Side-chain choices in a nanobody against a DUF1842 protein

A surface built largely from beta strands poses a chemical problem: a binder must cover its nonpolar groups without leaving polar ones cut off from both water and hydrogen-bond partners. Here that surface belongs to a bacterial DUF1842 domain-containing protein, and the binder is a nanobody. Every structure described, and every gain, loss or neutral result, is estimated by computation rather than measured.

Target sequence: MSTQSNLAGAYLAQGTIGNVGMPGAPIVHFSFVVVPSQHKVSGAVQITQATENGNYSGQVTGTLYATGLGNVTQIVAVKGTIHSEGVMPIEIPFEAHLAIDGSWNGTGGFSYANTHVESVPVTSK

Starting nanobody: EVQLVESGGGLVQPGGSLTLSCAASGFTVDDAFMAWYRQAPGKKRELVAGILGEHFRFYMDSVKGRFTISRDNAKNSVYLQMNSLRAEDTAVYYCARIDDSDSYSGSNIHWGQGTLVTVSS

Backbone model:
Amino acid sequence: MSTQSNLAGAYLAQGTIGNVGMPGAPIVHFSFVVVPSQHKVSGAVQITQATENGNYSGQVTGTLYATGLGNVTQIVAVKGTIHSEGVMPIEIPFEAHLAIDGSWNGTGGFSYANTHVESVPVTSK
Amino acid sequence: EVQLVESGGGLVQPGGSLTLSCAASGFTVDDAFMAWYRQAPGKKRELVAGILGEHFRFYMDSVKGRFTISRDNAKNSVYLQMNSLRAEDTAVYYCARIDDSDSYSGSNIHWGQGTLVTVSS
């Protein structure tokens, strides 16, 4: 279980954004270093999709907003550049938003290229 | 000084509609994470909807499909369109700005004064 330590330490949050198990769905696999005292998030994303040239990877940075209530206790917004995996990789912008609890479970969405995904599960590893 | 002034609350019948407005001063709403919270009698204040940047909108499950958050940058204002209102939506509604850092006072949320919405026959 990912934990929200208030000891000013960084921690690792890993998981997926997407409808895992749905054929053809793009899935974002994330591995973020979270520094809660600075409201900062950074790390890697890998997008997998069972389509021709559907895989990407890259680095993102962003911000954590404490919302203080309910099942959603934090909002995470990250942006970065991802590149296609292959012989001729291209670089494109990527963004994602997560509405999650302290264990990094909830809902989120992301956008890259012509793909825009909303209201899919965020599931911690 | 950051100020948030809500308006548009009132008494409305179940199934009715109401638009809440939040006029902001002391900062620009298009640069901020803006939100609506509500507090029903005897309950904790809860996040209802949020807006950040061009694409991010958040809604609590019980209001999805009924409420719409929006922003008018020229008027430096945020709105909550509330449709198909139910008795459970009765609450004081607060406009808020959620900071990405704590202020000198230690609070990351700037609150408006609130506007009362009553959904009753």

Numbering is sequential along each chain and follows no antibody scheme. Each mutant is made from, and compared with, the template, meaning the best design so far. Residues belong to the nanobody unless marked as the target's.

Problem: What happens when F56Q in CDR2 is combined with S101G in CDR3?

Solution: The mutant is predicted to bind far more weakly and is set aside. In the template, Phe56 rests against target Ile75 and His97, while Ser101 only grazes target His39. The mutant cannot be placed reliably, so its contacts are unknown. Losing aromatic packing is a plausible cause, but neither change is tested alone.

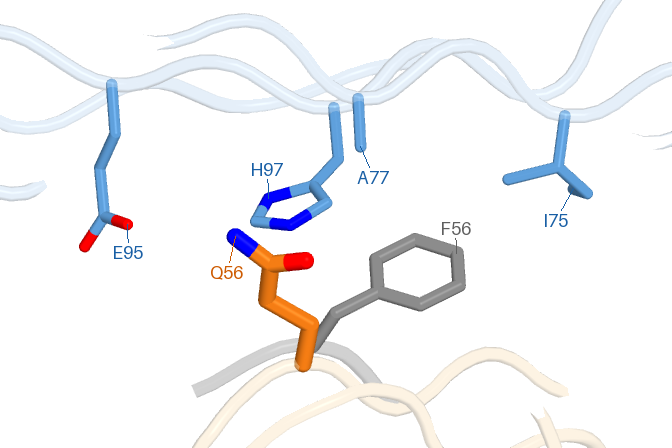
F56Q, with the mutant laid onto the template's pose, shows the old side chain in gray, the new in orange, and target Ile75, Ala77, Glu95 and His97 in blue. Only one of the repeated predictions is pictured each time, with dashes for its possible hydrogen bonds; only those that persist from model to model count as bonds in the text.

Problem: How does F58Y in CDR2 fare?

Solution: It is predicted to bind more tightly and becomes the template. Tyr58 covers target Val72 and Ala99, just as Phe58 does. Either ring suits these small nonpolar side chains, and the contacts do not explain the benefit of the hydroxyl.

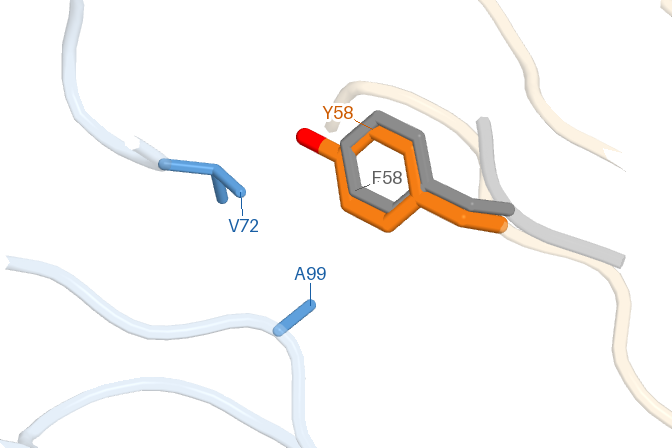
F58Y is shown beside target Val72 and Ala99.

Problem: What is the effect of D100P and S101G together in CDR3?

Solution: The predicted effect is positive, and both changes are carried forward. Pro100 keeps the aspartate's contacts with target Thr63 and Tyr65 and adds target His39. Where serine only brushes that histidine, Gly101 forms backbone-to-backbone hydrogen bonds with target Leu64 and Ala66. Asp102 also reaches target Pro36, while Ile98 leaves target Thr67. A rigid proline beside a flexible glycine may shape the loop to pair with the target strand.

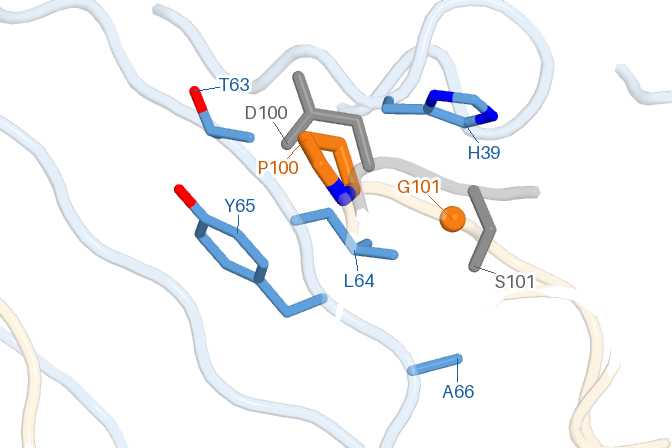
D100P and S101G are shown with target His39, Thr63, Leu64, Tyr65 and Ala66.

Problem: How does a mutant with G101H and I109Y, both in CDR3, compare?

Solution: It comes out far behind in the prediction. His101 gives up the backbone pairing and merely skims target His39 and Thr63. Tyr109 trades the isoleucine's packing against target Thr67 for a hydrogen bond to the backbone of target Ala66, while Asn108 loses its own bond there. Disrupted strand pairing is a likely cost, though either change could contribute.

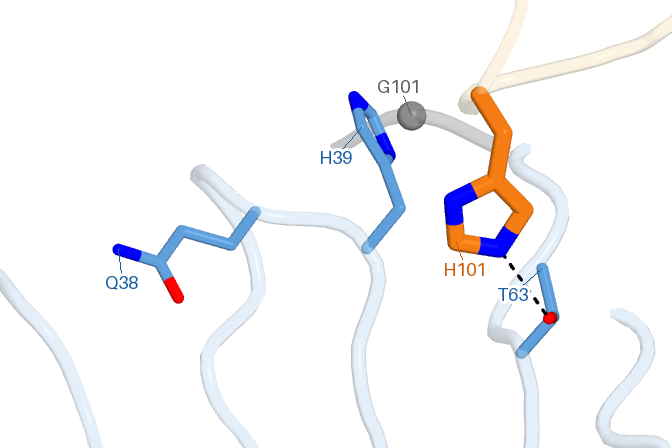
G101H is shown near target Gln38, His39 and Thr63, with the template laid onto the mutant's pose.

Problem: What does F33L do in CDR1?

Solution: This mutant is predicted to bind better and becomes the template. Leu33 retains the phenylalanine's contacts with target Tyr65 and Ile75 but releases target Thr67. Elsewhere, Leu47 gains target Val72, His55 gains target Ser111, and Leu52 leaves target Tyr65. The smaller hydrophobic side chain may let neighbouring residues settle more comfortably.

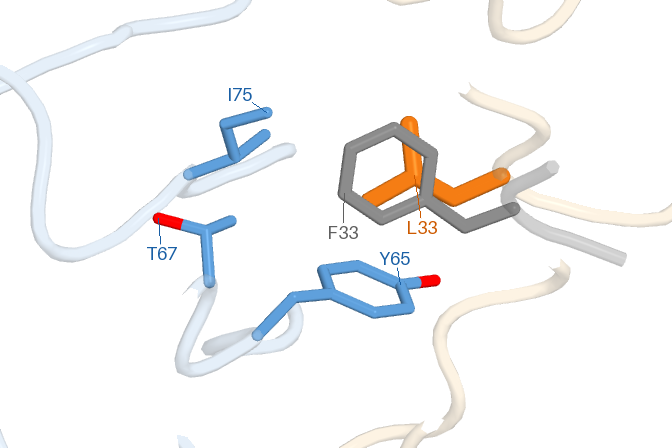
F33L is shown against target Tyr65, Thr67 and Ile75.

Problem: What follows from pairing Y58V in CDR2 with Y104P in CDR3?

Solution: The predicted effect is strongly negative. Val58 still touches target Ala99 but no longer reaches target Val72, and Pro104 lacks the tyrosine's contact with target Thr73. Leu47 also loses target Thr67. Valine may be too short for this patch, and proline may additionally distort CDR3.

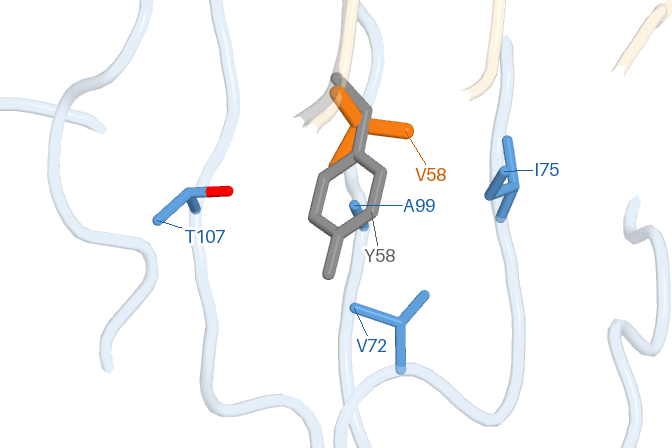
Y58V is shown with target Val72, Ile75, Ala99 and Thr107.

Problem: Where does the CDR3 change P100T leave the design?

Solution: It is predicted to bind more weakly. Thr100 keeps target His39 and Tyr65, and its backbone hydrogen-bonds to that histidine, but it loses target Thr63. Gly101 no longer pairs with target Leu64 and Ala66, suggesting that position 100 influences how its neighbour's backbone lies.

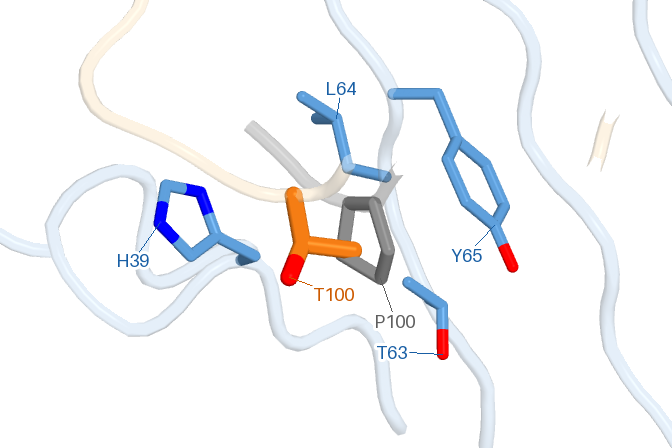
P100T is shown with target His39, Thr63, Leu64 and Tyr65.

Problem: What about P100D, which restores the starting residue?

Solution: The mutant comes out behind in the prediction. Asp100 touches the same target residues as proline and adds a hydrogen bond to target His39, and the Gly101 pairing survives. Proline therefore has a predicted benefit of its own. The contacts do little to explain it, but restraint of the loop is a possibility.

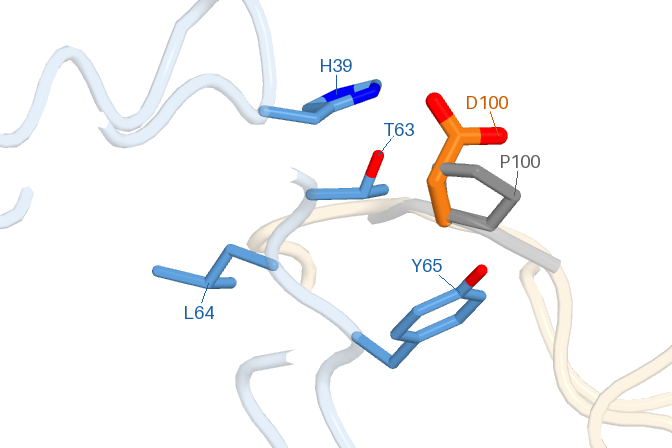
P100D is shown beside target His39, Thr63, Leu64 and Tyr65.

Problem: How does G101V in CDR3 affect the prediction?

Solution: The mutant is predicted to bind worse. Val101 leans on target His39 and gives up the backbone bonds to target Leu64 and Ala66. Asp102 loses target His39, and Tyr104 loses target Thr73. Glycine, having no side chain, probably permits a close approach or backbone shape that valine resists.

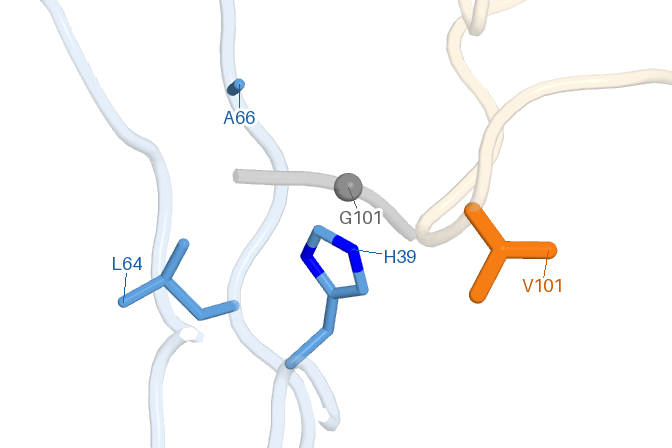
G101V is shown with target His39, Leu64 and Ala66.

Problem: What is the result of Y104D in CDR3?

Solution: The predicted effect is about neutral, and the template keeps Tyr104. Aspartate drops the contact with target Thr73 and finds no lasting partner, while His55 loses target Ser111. Neither contact appears essential.

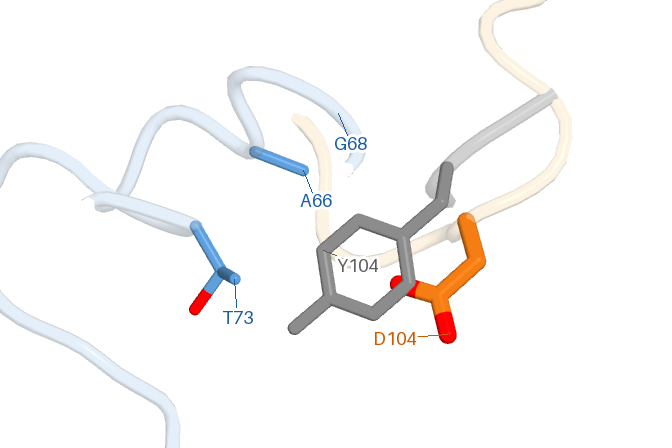
Y104D is shown near target Ala66, Gly68 and Thr73.

Problem: How do Y58N in CDR2 and Y104A in CDR3 fare together?

Solution: The mutant is predicted to bind much more weakly. Asn58 keeps target Ala99 but loses target Val72, and Ala104 lets go of target Thr73. Since position 104 tolerates aspartate, suspicion falls on losing the ring at 58, although that change is not isolated.

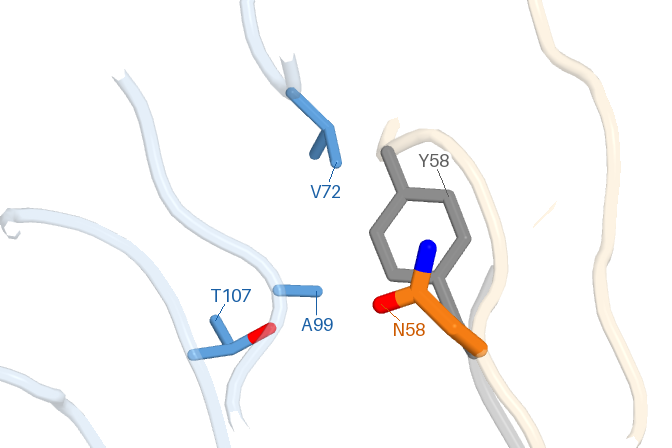
Y58N is shown with target Val72, Ala99 and Thr107.

Problem: What happens with P100F in CDR3?

Solution: It comes out far behind in the prediction. Like proline, Phe100 meets target His39, Thr63 and Tyr65. However, Gly101 exchanges its bond to target Leu64 for one to target His39, and His55 loses packing against target Ser111 and His116. The bulky ring may displace the loop and shift the wider interface.

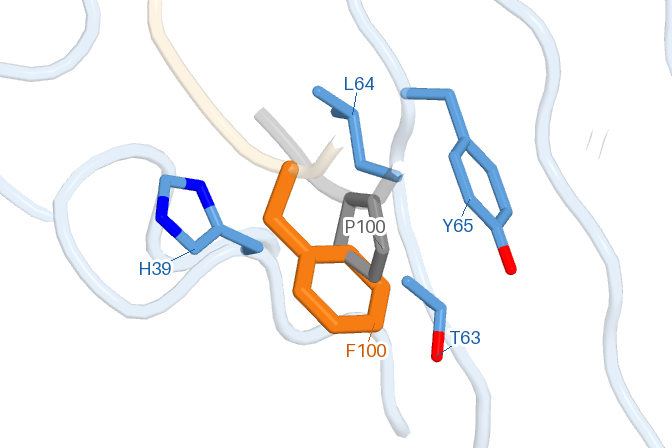
P100F is shown against target His39, Thr63, Leu64 and Tyr65.

Problem: What is the combined effect of L33F in CDR1 and H55T in CDR2?

Solution: The predicted effect is negative. Phe33 touches target Tyr65 and Ile75 as leucine does, but Leu47 loses target Val72. His55 lies against target Ser111 and hydrogen-bonds to target His116, whereas Thr55 bonds to target Glu95. Reversing F33L could account for the decline, so the role of threonine is unresolved.

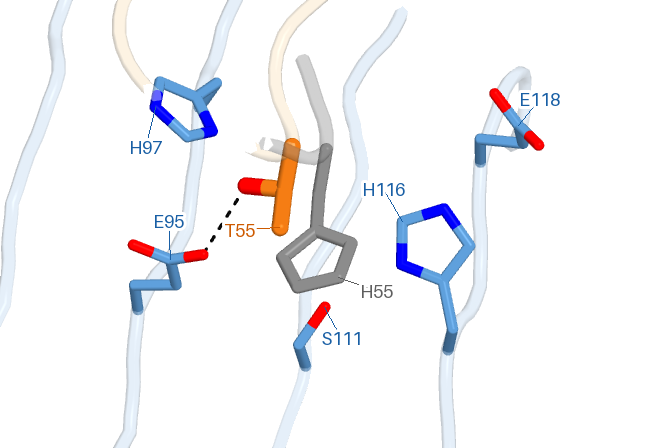
H55T is shown among target Glu95, His97, Ser111, His116 and Glu118.

Problem: How does Y58K in CDR2 perform alongside G101V in CDR3?

Solution: This mutant is predicted to bind far worse. Lys58 keeps target Ala99 and hydrogen-bonds to target Thr107, but abandons target Val72. Val101 bonds through its backbone to target His39 and touches target Leu64 and Ala66 without pairing with them. G101V is already unfavorable alone, and losing the ring at 58 probably adds to the cost.

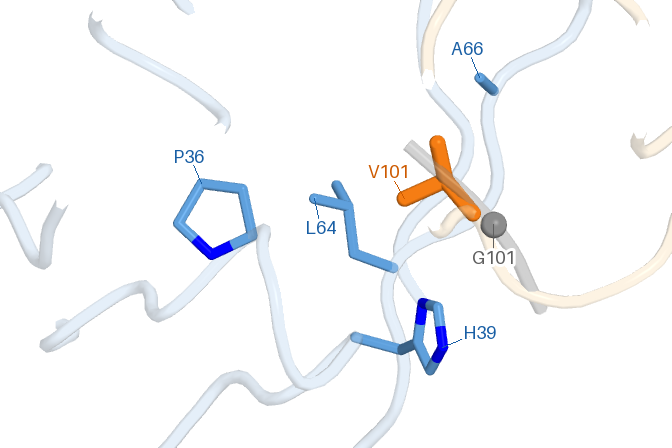
G101V is shown with target Pro36, His39, Leu64 and Ala66.

Problem: What does I98R do near the start of CDR3?

Solution: The predicted effect is strongly negative. Ile98 sits against the ring of target Tyr65, whereas Arg98 contacts target Thr67 and hydrogen-bonds to the backbone of target Ala66. In the framework, Tyr37 loses its bond to the backbone of target Thr67, and Leu47 loses target Val72. The long, charged side chain seems to sacrifice nonpolar packing and unsettle its neighbours.

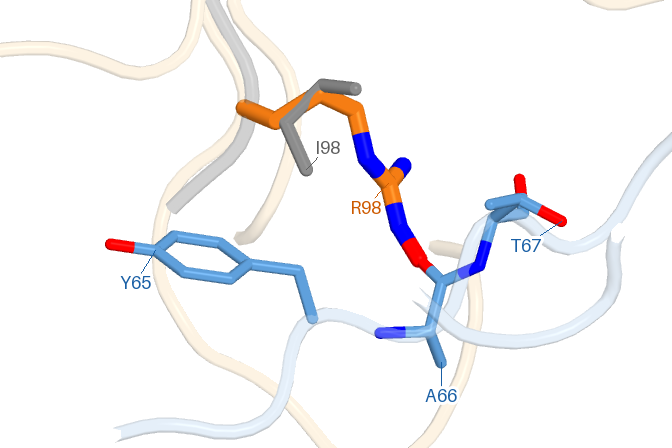
I98R is shown beside target Tyr65, Ala66 and Thr67.

The best design overall carries F33L, F58Y, D100P and S101G. It is predicted to bind far more tightly than the starting nanobody, and its interface is modelled with confidence.

Final nanobody: EVQLVESGGGLVQPGGSLTLSCAASGFTVDDALMAWYRQAPGKKRELVAGILGEHFRYYMDSVKGRFTISRDNAKNSVYLQMNSLRAEDTAVYYCARIDPGDSYSGSNIHWGQGTLVTVSS

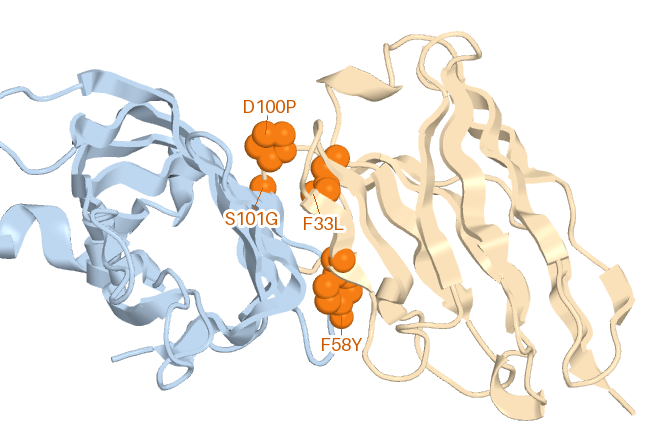
The whole final complex shows the target in pale blue and the nanobody in pale orange, with side chains that differ from the start as orange spheres.

Against this target, the predictions favor nonpolar packing combined with hydrogen bonds to the target's backbone. Leu33 and Ile98 cover target Tyr65, Phe56 covers target Ile75 and His97, and an aromatic residue at 58, preferably tyrosine, spans target Val72 and Ala99. Proline at 100 with glycine at 101 is the favored way to pair with target Leu64 and Ala66, while Tyr37 and Asn108 also bond to the target's backbone. Position 104 appears more permissive.

The predictions argue against phenylalanine at 33, arginine at 98, replacing Pro100 (especially with a large ring) and bulky side chains at 101. Removing the ring at 56 or 58 also looks unfavorable, though that evidence comes only from paired changes. An added hydrogen bond generally fails to compensate in these models when established packing or backbone pairing is lost.